# Editing a nanobody against phosphoribosyl-AMP cyclohydrolase

Our target was phosphoribosyl-AMP cyclohydrolase from Brucella suis biovar 1: MSIFPAQPSDKKAVEEGAAFMPRFDASGLITAIVTDARDGELLMVAHMNEEALRLTLETGIAHYWSRSRKTLWKKGETSGNLQSVVELRTDCDQDALWLKVHVAGDGPTCHTGRRSCFYRQVVSSGGKVALTMVSDHDQ

Our starting binder was a nanobody of 117 residues: QWQLVESGGGLVQAGGSLRLSCTASGFTGSITYMGWYRQTAGNEREWVAFIDINGDTNYADSVKGRFTISRDNAKNTVYLQMNSLKPEDTAVYYCAAVLAGELRESWGQGTPVTVSS

A model of the two together, with the target as the first chain:
């Protein structure tokens, strides 16, 4: 049973009202977009189930649901690079979340050791699509 | 209602030092983050430094090596030691903090710092 109110059919209530009514998808997940509160750098995209969202609201520390491991995870618990949530926004139909965070320590967000999980650019040339590494000159 | 109060601002010569302090009071629970922003006239507030829930520090590139943030948990106070000050550091400095369970950054009134050449 969800602890969040269900969305009514009235779109104005969802889009203009003050009630927080997050819409979870068919798998029980909502998308979380995570940026660095220092400079707005996009760090990662992850997913929350209801428990992850509840814990994030209660503690101010970001919690996610791992689709691959099928488990709750407190981001940075092992590494010490916890994400302190400075601001949480939702989009107009409340089916995505935007977390602005401070990452504890000087540690990376990505398990590859990078500041951001978005470290490769998609490029298209001569009908071929490939990845190139993004220069990280704002560390 | 809880509050943040900054102090320690003033006028200083380039190359000099100042120590800002910010005390949090009237809250329950724990603080997940405390830090400093600064703002010059006509510009958006700029992040300067923070100390996180683990006690780890982070700094804007423009102040690395010159500024040091520290925390006295017994007094719920954060300090910003500003050394080797430059005229470009002239700004109003704001303390900011987030309480656990509140997803909202609270701000102090600001303390002005002027660095003369």
């Amino acid at each position: 049973m969800s602890i969040f109110p269900a969305q009514p059919s009235d779109k104005k209530a969802v889009e203009e009202g003050a009630a927080f009514m997050p819409r979870f998808d068919a798998s029980g997940l909502i998308t979380a977009i995570v940026t660095d509160a220092r400079d707005g750098e996009l760090l990662m995209v992850a997913h929350m189930n209801e428990e992850a969202l509840r814990l994030t609201l209660e503690t101010g520390i970001a919690h996610y649901w791992s689709r691959s491991r099928k488990t709750l995870w407190k981001k940075g618990e092992t590494s010490g690079n916890l994400q302190s949530v400075v601001e949480l926004r939702t989009d107009c139909d409340q089916d995505a979340l935007w977390l602005k965070v401070h990452v504890a320590g000087d540690g990376p967000t990505c398990h590859t050791g990078r500041r951001s999980c978005f470290y490769r650019q998609v490029v298209s040339s001569g009908g071929k699509v490939a990845l190139t590494m993004v220069s990280d000159h704002d560390q | 209602q809880w509050q943040l109060v900054e102090s320690g601002g003033g006028l200083v010569q380039a190359g000099g030092s100042l120590r800002l302090s910010c005390t949090a009071s009237g809250f329950t629970g724990s603080i997940t983050y405390m830090g400093w922003y600064r703002q010059t006239a006509g510009n958006e507030r700029e992040w300067v430094a923070f100390i996180d829930i683990n006690g780890d520090t982070n700094y804007a590139d423009s102040v690395k090596g010159r500024f040091t943030i520290s925390r006295d948990n017994a007094k719920n106070t954060v300090y910003l030691q500003m050394n080797s000050l430059k005229p470009e550091d002239t700004a109003v400095y704001y303390c900011a903090a987030v309480l656990a369970g509140e997803l909202r950054e609270s701000w102090g009134q600001g303390t002005p710092v002027t660095v003369s050449s």

Let's begin with the site, numbering each chain sequentially rather than by an antibody scheme. On the target, it took in a helical stretch from Thr56 to Thr59, the strand residues Ser84, Val85, Val86, Leu88, His102 and Val103, and the loop residues Arg38, Gly60, Ile61, Leu82, Ala104, Gly105 and Asp106.

Every structure and every effect on binding that I'll describe came from a computer prediction, with nothing measured at the bench. A script made each mutant from the current lead, the best design up to that point, beginning with the starting nanobody.

## Aspartate 52 to leucine and valine 98 to alanine

The first mutant changed the binder's aspartate 52 to leucine in CDR2 and valine 98 to alanine in CDR3. The starting nanobody had no reliable placement on the target, so I can't tell you what either residue touched. The pair came out behind in the prediction. Its placement was also unreliable, and neither the lost charge nor the smaller side chain could be blamed alone.

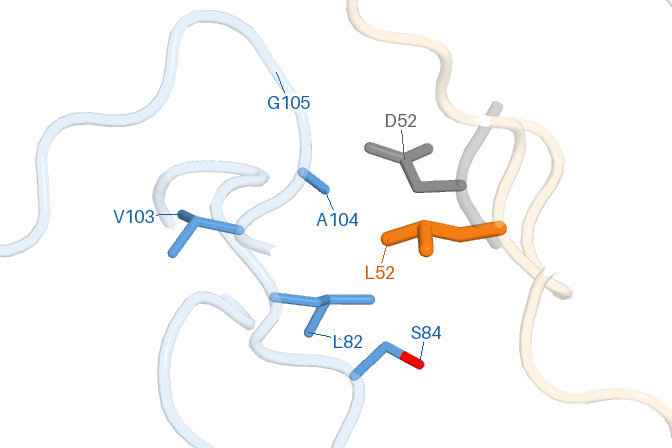
Aspartate 52 to leucine, with the old side chain in gray, the new one in orange, and target Leu82, Ser84, Val103, Ala104 and Gly105 in blue. Throughout, dashed lines are the polar contacts of just the one model drawn; the description keeps to bonds found in a majority of the models.

## Asparagine 58 to aspartate

Changing asparagine 58 to aspartate put a negative charge on a CDR2 residue whose partners were unknown. This mutant was predicted to bind more weakly. No trustworthy contacts emerged, but since the shape hardly changed, the charge or the loss of the amide's hydrogen bond donor may have been responsible.

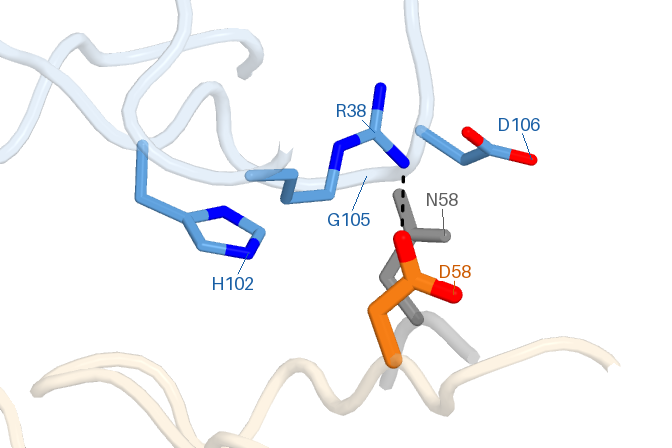
Asparagine 58 to aspartate, with target Arg38, His102, Gly105 and Asp106.

## Phenylalanine 50 to leucine

Next came phenylalanine 50 to leucine, at a CDR2 position with no established contacts. The prediction put it behind the current lead, with its docking still unresolved. Both residues are hydrophobic, so perhaps the ring's size or flat face mattered.

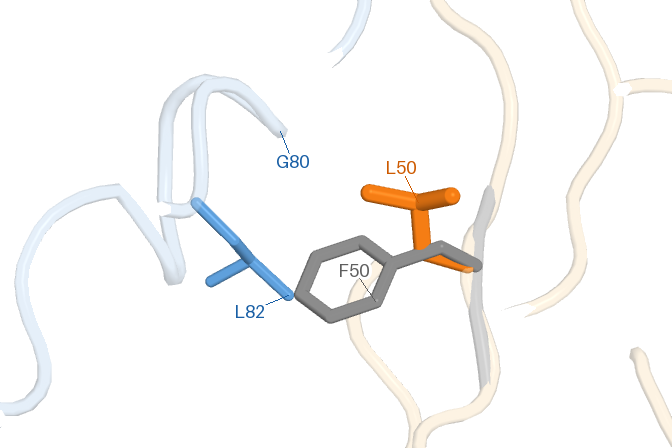
Phenylalanine 50 to leucine, with the old binder laid onto the new pose and target Gly80 and Leu82 drawn.

## Asparagine 54 to methionine and leucine 103 to phenylalanine

This mutant combined asparagine 54 to methionine in CDR2 with leucine 103 to phenylalanine in CDR3, adding nonpolar bulk at two positions without known partners. It was predicted to bind more weakly. The modelled complex was too uncertain to show which edit was costly.

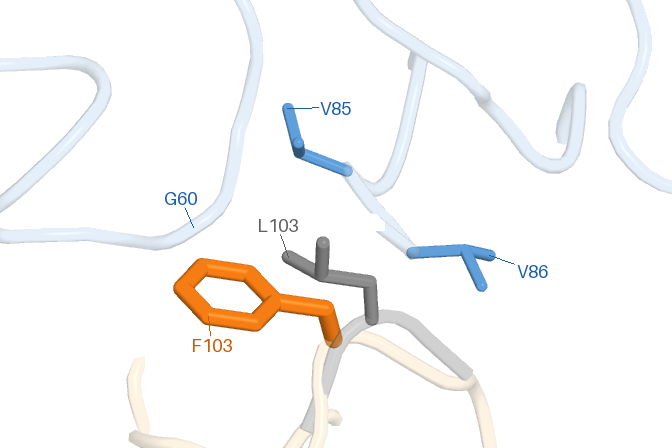
Leucine 103 to phenylalanine, with the old binder superimposed on the new pose and target Gly60, Val85 and Val86 drawn.

## Asparagine 58 to aspartate and valine 98 to tyrosine

Here asparagine 58 to aspartate returned alongside valine 98 to tyrosine, which put a large ring in CDR3. Neither original residue had contacts we could trust. The combination came out behind in the prediction and found no convincing placement, so tyrosine had not rescued the aspartate edit.

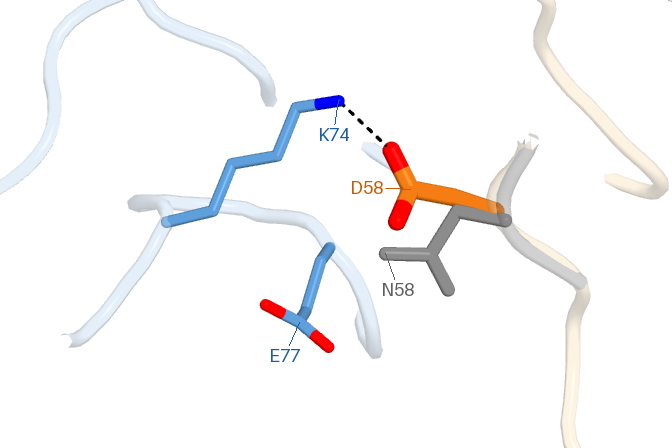
Asparagine 58 to aspartate, with the old binder overlaid on the new pose and target Lys74 and Glu77 drawn.

## Tyrosine 33 to asparagine

Over in CDR1, tyrosine 33 to asparagine exchanged a broad ring, its neighbors on the target undetermined, for a short amide. This one probably came out behind in the prediction, though with some doubt. Lost packing surface was a possible cause, but there was no dependable complex to check.

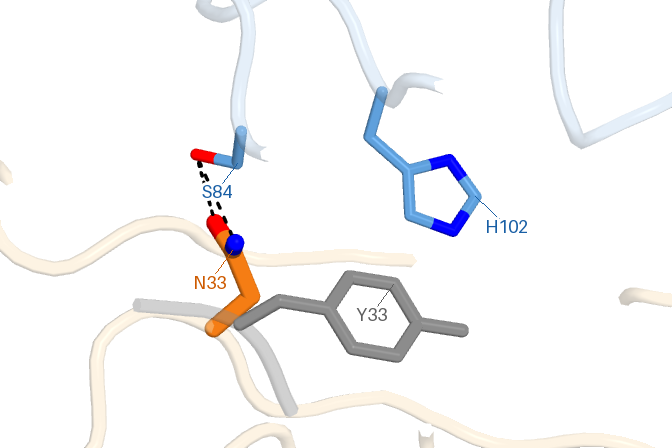
Tyrosine 33 to asparagine, with target Ser84 and His102.

## Asparagine 54 to glutamine

Back in CDR2, asparagine 54 to glutamine lengthened a side chain of unknown contacts by one carbon. The mutant was predicted to bind more weakly, and its position stayed uncertain. Keeping the amide was not enough, which suggested that reach or flexibility counted here.

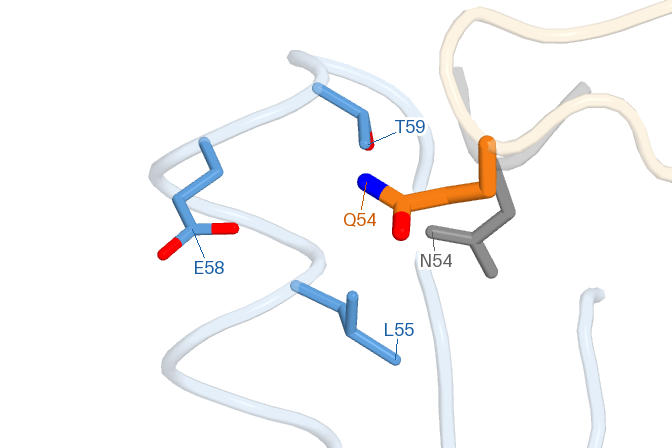
Asparagine 54 to glutamine, with the old binder laid onto the new pose and target Leu55, Glu58 and Thr59 drawn.

## Asparagine 54 to aspartate

At the same binder position, still without assigned partners, asparagine 54 to aspartate kept the length and added a charge. The prediction placed it behind, though only probably. No contacts were available to explain this, but together with the glutamine result it hinted at a preference for a short, neutral side chain.

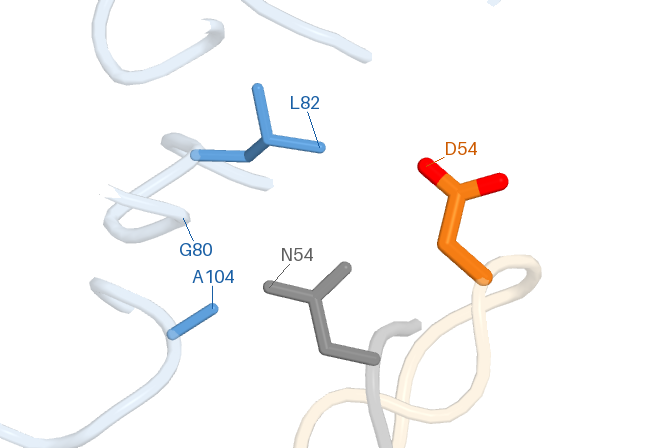
Asparagine 54 to aspartate, with target Gly80, Leu82 and Ala104.

## Aspartate 52 to methionine and valine 98 to alanine

Now the binder's aspartate 52 to methionine was paired with valine 98 to alanine, again with no starting contacts to go on. The mutant came out about level in the prediction, remained poorly placed and was not kept. It differed from the first mutant only at position 52, so flexible methionine seemed easier to accommodate than branched leucine, at least alongside Ala98.

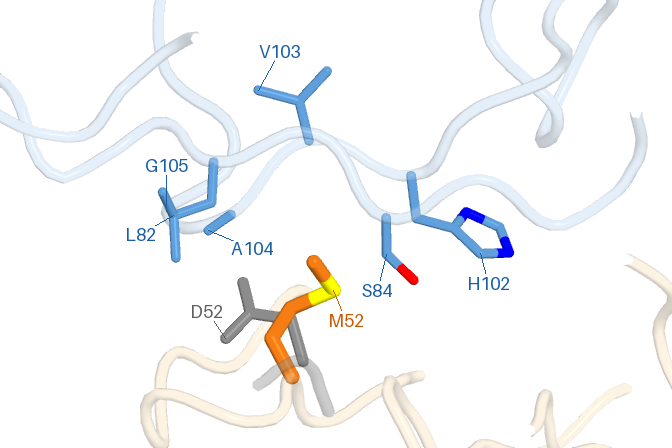
Aspartate 52 to methionine, with target Leu82, Ser84 and His102 through Gly105.

## Threonine 32 to tyrosine

In CDR1, threonine 32 to tyrosine replaced a small residue, whose contacts were unresolved, with a much larger one. Weaker binding was predicted. The ring may have crowded its surroundings or carried the hydroxyl too far out, although the docking was too doubtful to say.

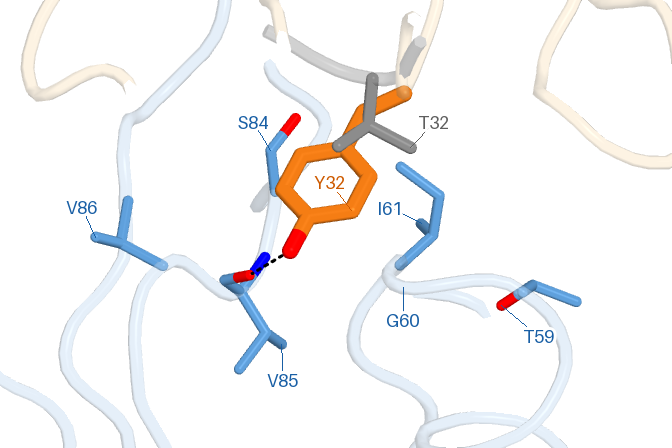
Threonine 32 to tyrosine, with target Thr59 through Ile61 and Ser84 through Val86.

## Asparagine 58 to glutamine

Asparagine 58 to glutamine extended another CDR2 amide with no defined partner. Predicted binding was essentially unchanged, no clear placement appeared, and the starting nanobody remained the current lead. Given the aspartate result, this position seemed to tolerate extra length better than a negative charge.

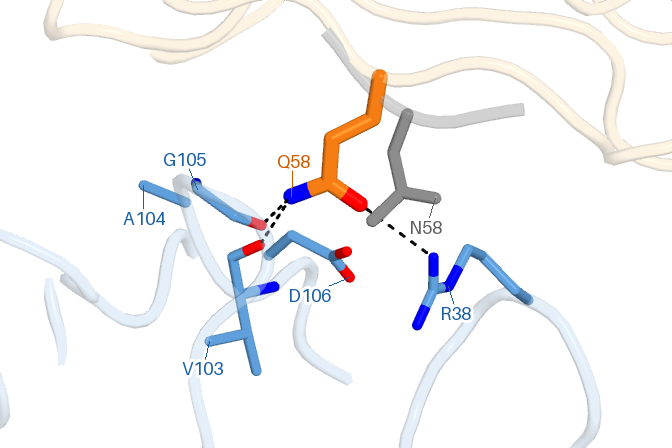
Asparagine 58 to glutamine, with target Arg38 and Val103 through Asp106.

## Serine 30 to threonine and aspartate 56 to glycine

The next mutant joined serine 30 to threonine in CDR1 with aspartate 56 to glycine in CDR2. Neither old residue had known contacts. It came out ahead in the prediction, and both edits passed into the current lead.

Now we had a placement clear enough to read. The binder's Thr30 made no consistent contact, while its Gly56 just grazed target Ala104. Glycine removes a charge and permits backbone turns that other residues resist, which may have helped CDR2 settle against the target. But the edits arrived together, so neither could take the credit alone.

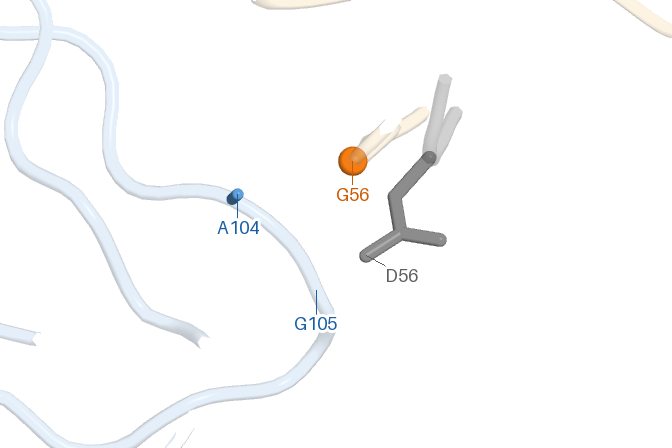
Aspartate 56 to glycine, with target Ala104 and Gly105.

## Valine 98 to alanine

On this background, valine 98 to alanine was tried by itself. The CDR3 valine had brushed target Val85 and Val86. The mutant was predicted to bind more weakly and was dropped. Its placement became unreliable, suggesting that in this version of the loop, valine helped support the shape that met the target.

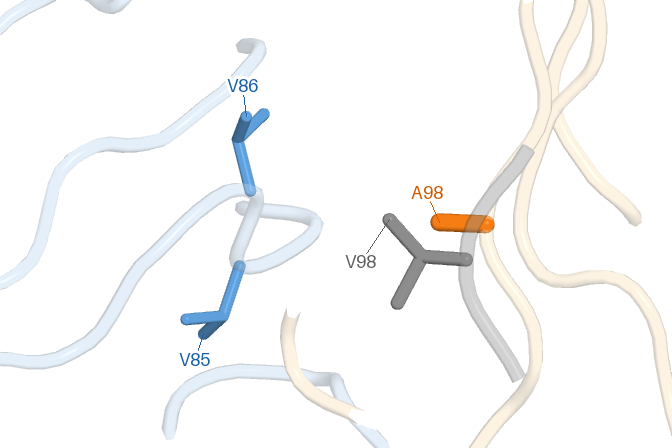
Valine 98 to alanine, with target Val85 and Val86.

## Glutamate 102 to threonine

Further along CDR3, glutamate 102 to threonine removed a negative charge from a residue with no persistent target contact. This mutant was predicted to bind more tightly and became the current lead.

The threonine found no regular partner either. Instead, the binder's Thr32, over in CDR1, gained a hydrogen bond to the backbone of target Thr59 and packed against target Gly60. The benefit was therefore probably indirect, with a shorter, neutral residue changing how the loops sat on the surface.

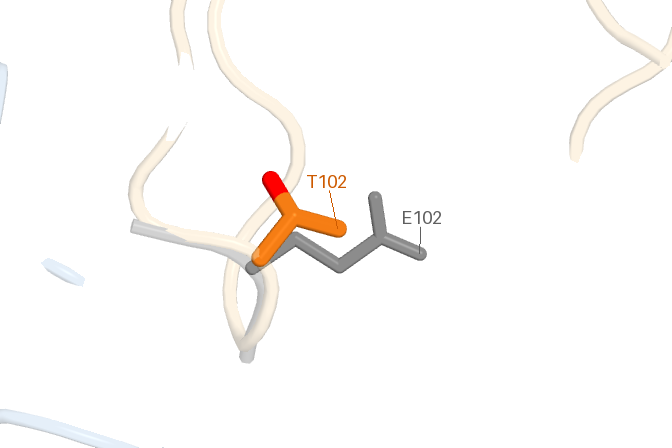
Glutamate 102 to threonine in the binder, with no target residue near enough to draw.

## Tyrosine 33 to asparagine and leucine 103 to tyrosine

This mutant combined tyrosine 33 to asparagine with leucine 103 to tyrosine. The binder's Tyr33 had rested against target Ser84, Val86 and His102, and its Leu103 against target Leu57, Val85 and Leu88. The pair came out far behind in the prediction.

The nanobody no longer had a credible placement. Plausibly, asparagine was too small to cover the strand surface, while tyrosine brought bulk and a polar hydroxyl to a hydrophobic patch. We couldn't separate their shares of the loss, and neither edit was kept.

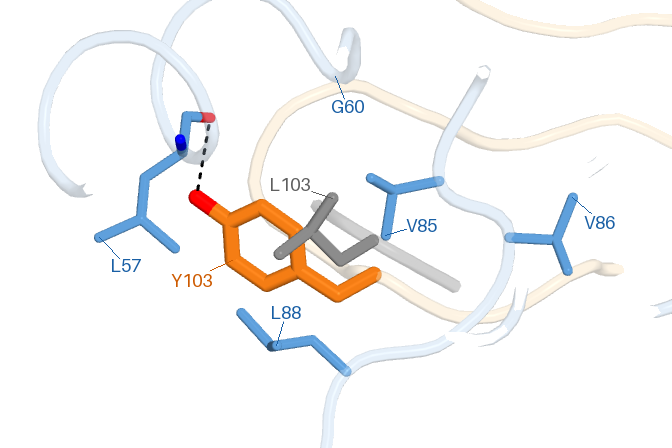
Leucine 103 to tyrosine, with target Leu57, Gly60, Val85, Val86 and Leu88.

## Alanine 100 to glycine

Alanine 100 to glycine removed the methyl group from a CDR3 residue that lay against target Thr59. The mutant was predicted to bind more weakly, so alanine stayed.

Glycine only skimmed target Glu58 and Thr59. The binder's Thr32 lost its hydrogen bond to Thr59 and its packing against Gly60, while its Asn58 traded contact with target Asp106 for a hydrogen bond to the backbone of target Gly105. Less packing and a looser loop may have shifted the wider interface.

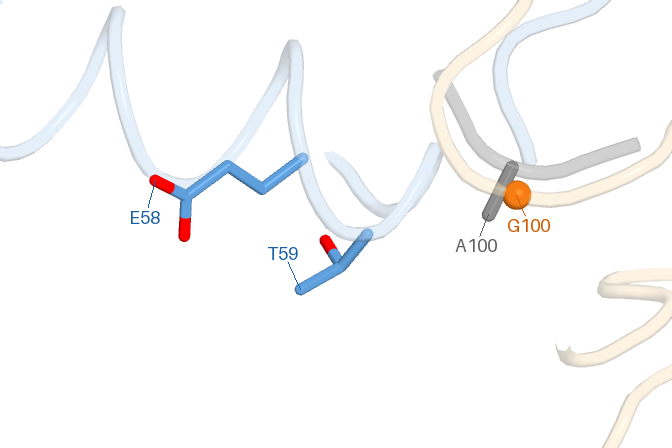
Alanine 100 to glycine, with target Glu58 and Thr59.

## Valine 98 to alanine alongside Thr102

Valine 98 to alanine came up again, now with threonine at binder position 102. Here the valine made only glancing contact with target Val85. The mutant came out ahead in the prediction and became the current lead.

Alanine had no lasting contact with the target, so contacts did not explain the gain. Notice that the same edit had been unfavorable with glutamate at position 102. Perhaps the two positions jointly shaped CDR3, so that the preferred size at one depended on the other.

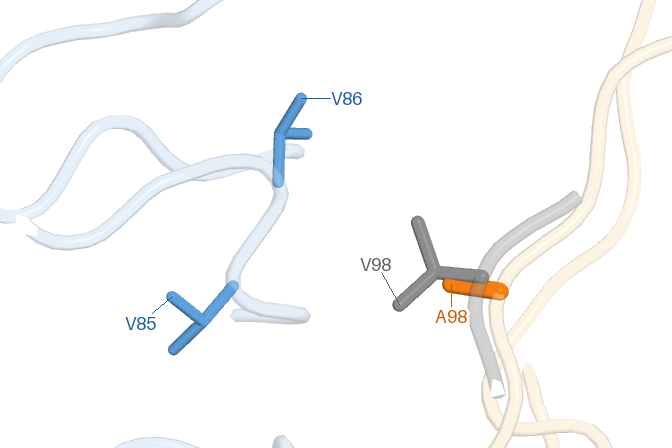
Valine 98 to alanine, shown with target Val85 and Val86.

## Threonine 102 to arginine

Threonine 102 to arginine put a long, positive side chain at a CDR3 position that had no regular target partner. The prediction was about even, and threonine was retained. Arginine found no stable contact either, and the backbone hydrogen bond between binder Gly101 and target Leu57 disappeared. Since arginine did about as well as threonine, the earlier gain may have owed more to removing glutamate than to threonine's size or neutrality.

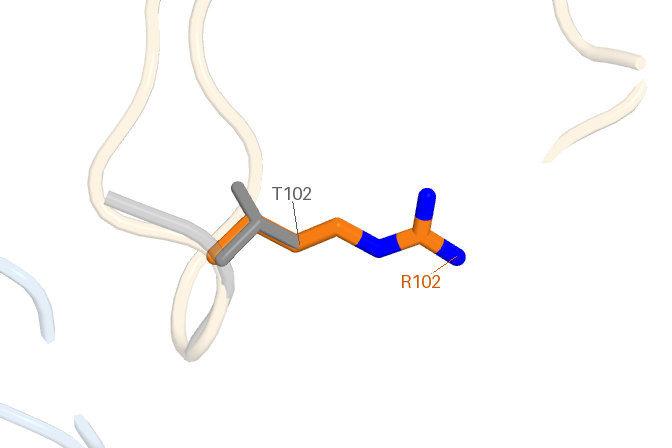
Threonine 102 to arginine in the binder, with no target residue close enough to show.

## The resulting design and what this target favored

The best design carried serine 30 to threonine, aspartate 56 to glycine, valine 98 to alanine and glutamate 102 to threonine. It came out far ahead of the start in the prediction, although confidence in its interface was only moderate.

Its sequence was: QWQLVESGGGLVQAGGSLRLSCTASGFTGTITYMGWYRQTAGNEREWVAFIDINGGTNYADSVKGRFTISRDNAKNTVYLQMNSLKPEDTAVYYCAAALAGTLRESWGQGTPVTVSS

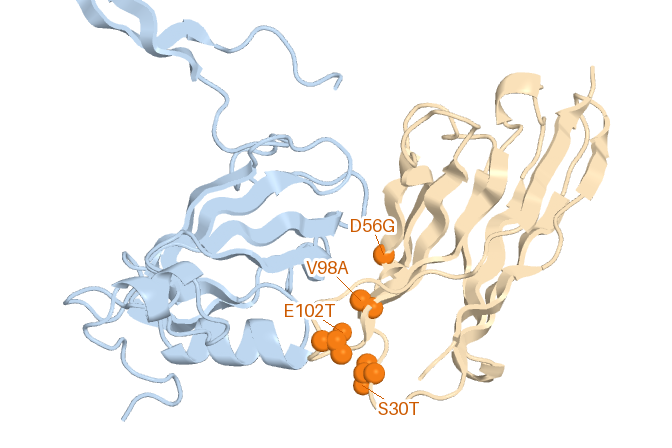
The whole final complex, with the target in pale blue, the binder in pale orange and the side chains that differ from the start as orange spheres.

So what should you take away? In CDR3, the predictions favored an aliphatic Leu103 against the target's hydrophobic Leu57, Val85 and Leu88, and a small Ala100 against target Thr59. The binder's Gly101 made backbone hydrogen bonds with target Leu57 and Glu58, and its Glu105 leaned on target Val86.

In CDR1, they favored a compact, hydroxyl-bearing Thr32, which hydrogen bonded to the backbone of target Thr59 and met Gly60 and Ile61. Beside it, an aromatic Tyr33 covered target Ser84, Val86 and His102.

In CDR2, they favored a ring and neutral amides. Phe50 lay across target His102, Val103 and Ala104, Asn54 met target Leu82, and Asn58 hydrogen bonded to the backbone of target Val103 while touching Asp106. The binder's Thr57 paired backbones with target Gly105. From the framework, which was never edited, Trp47 rested against target Arg38 and His102, and Lys64 formed a salt bridge with target Asp106 despite the nearby positive charge of Arg38.

The predictions argued against tyrosine at binder position 32, leucine at 50, glutamine and probably aspartate at 54, aspartate at 58, glycine at 100, and especially asparagine at 33 combined with tyrosine at 103. The predicted gains all came from residues with little or no target contact: Thr30 together with Gly56, the replacement of Glu102, and Ala98 once Thr102 was present. For this target, the predictions favored keeping the contacting side chains and adjusting the loops around them.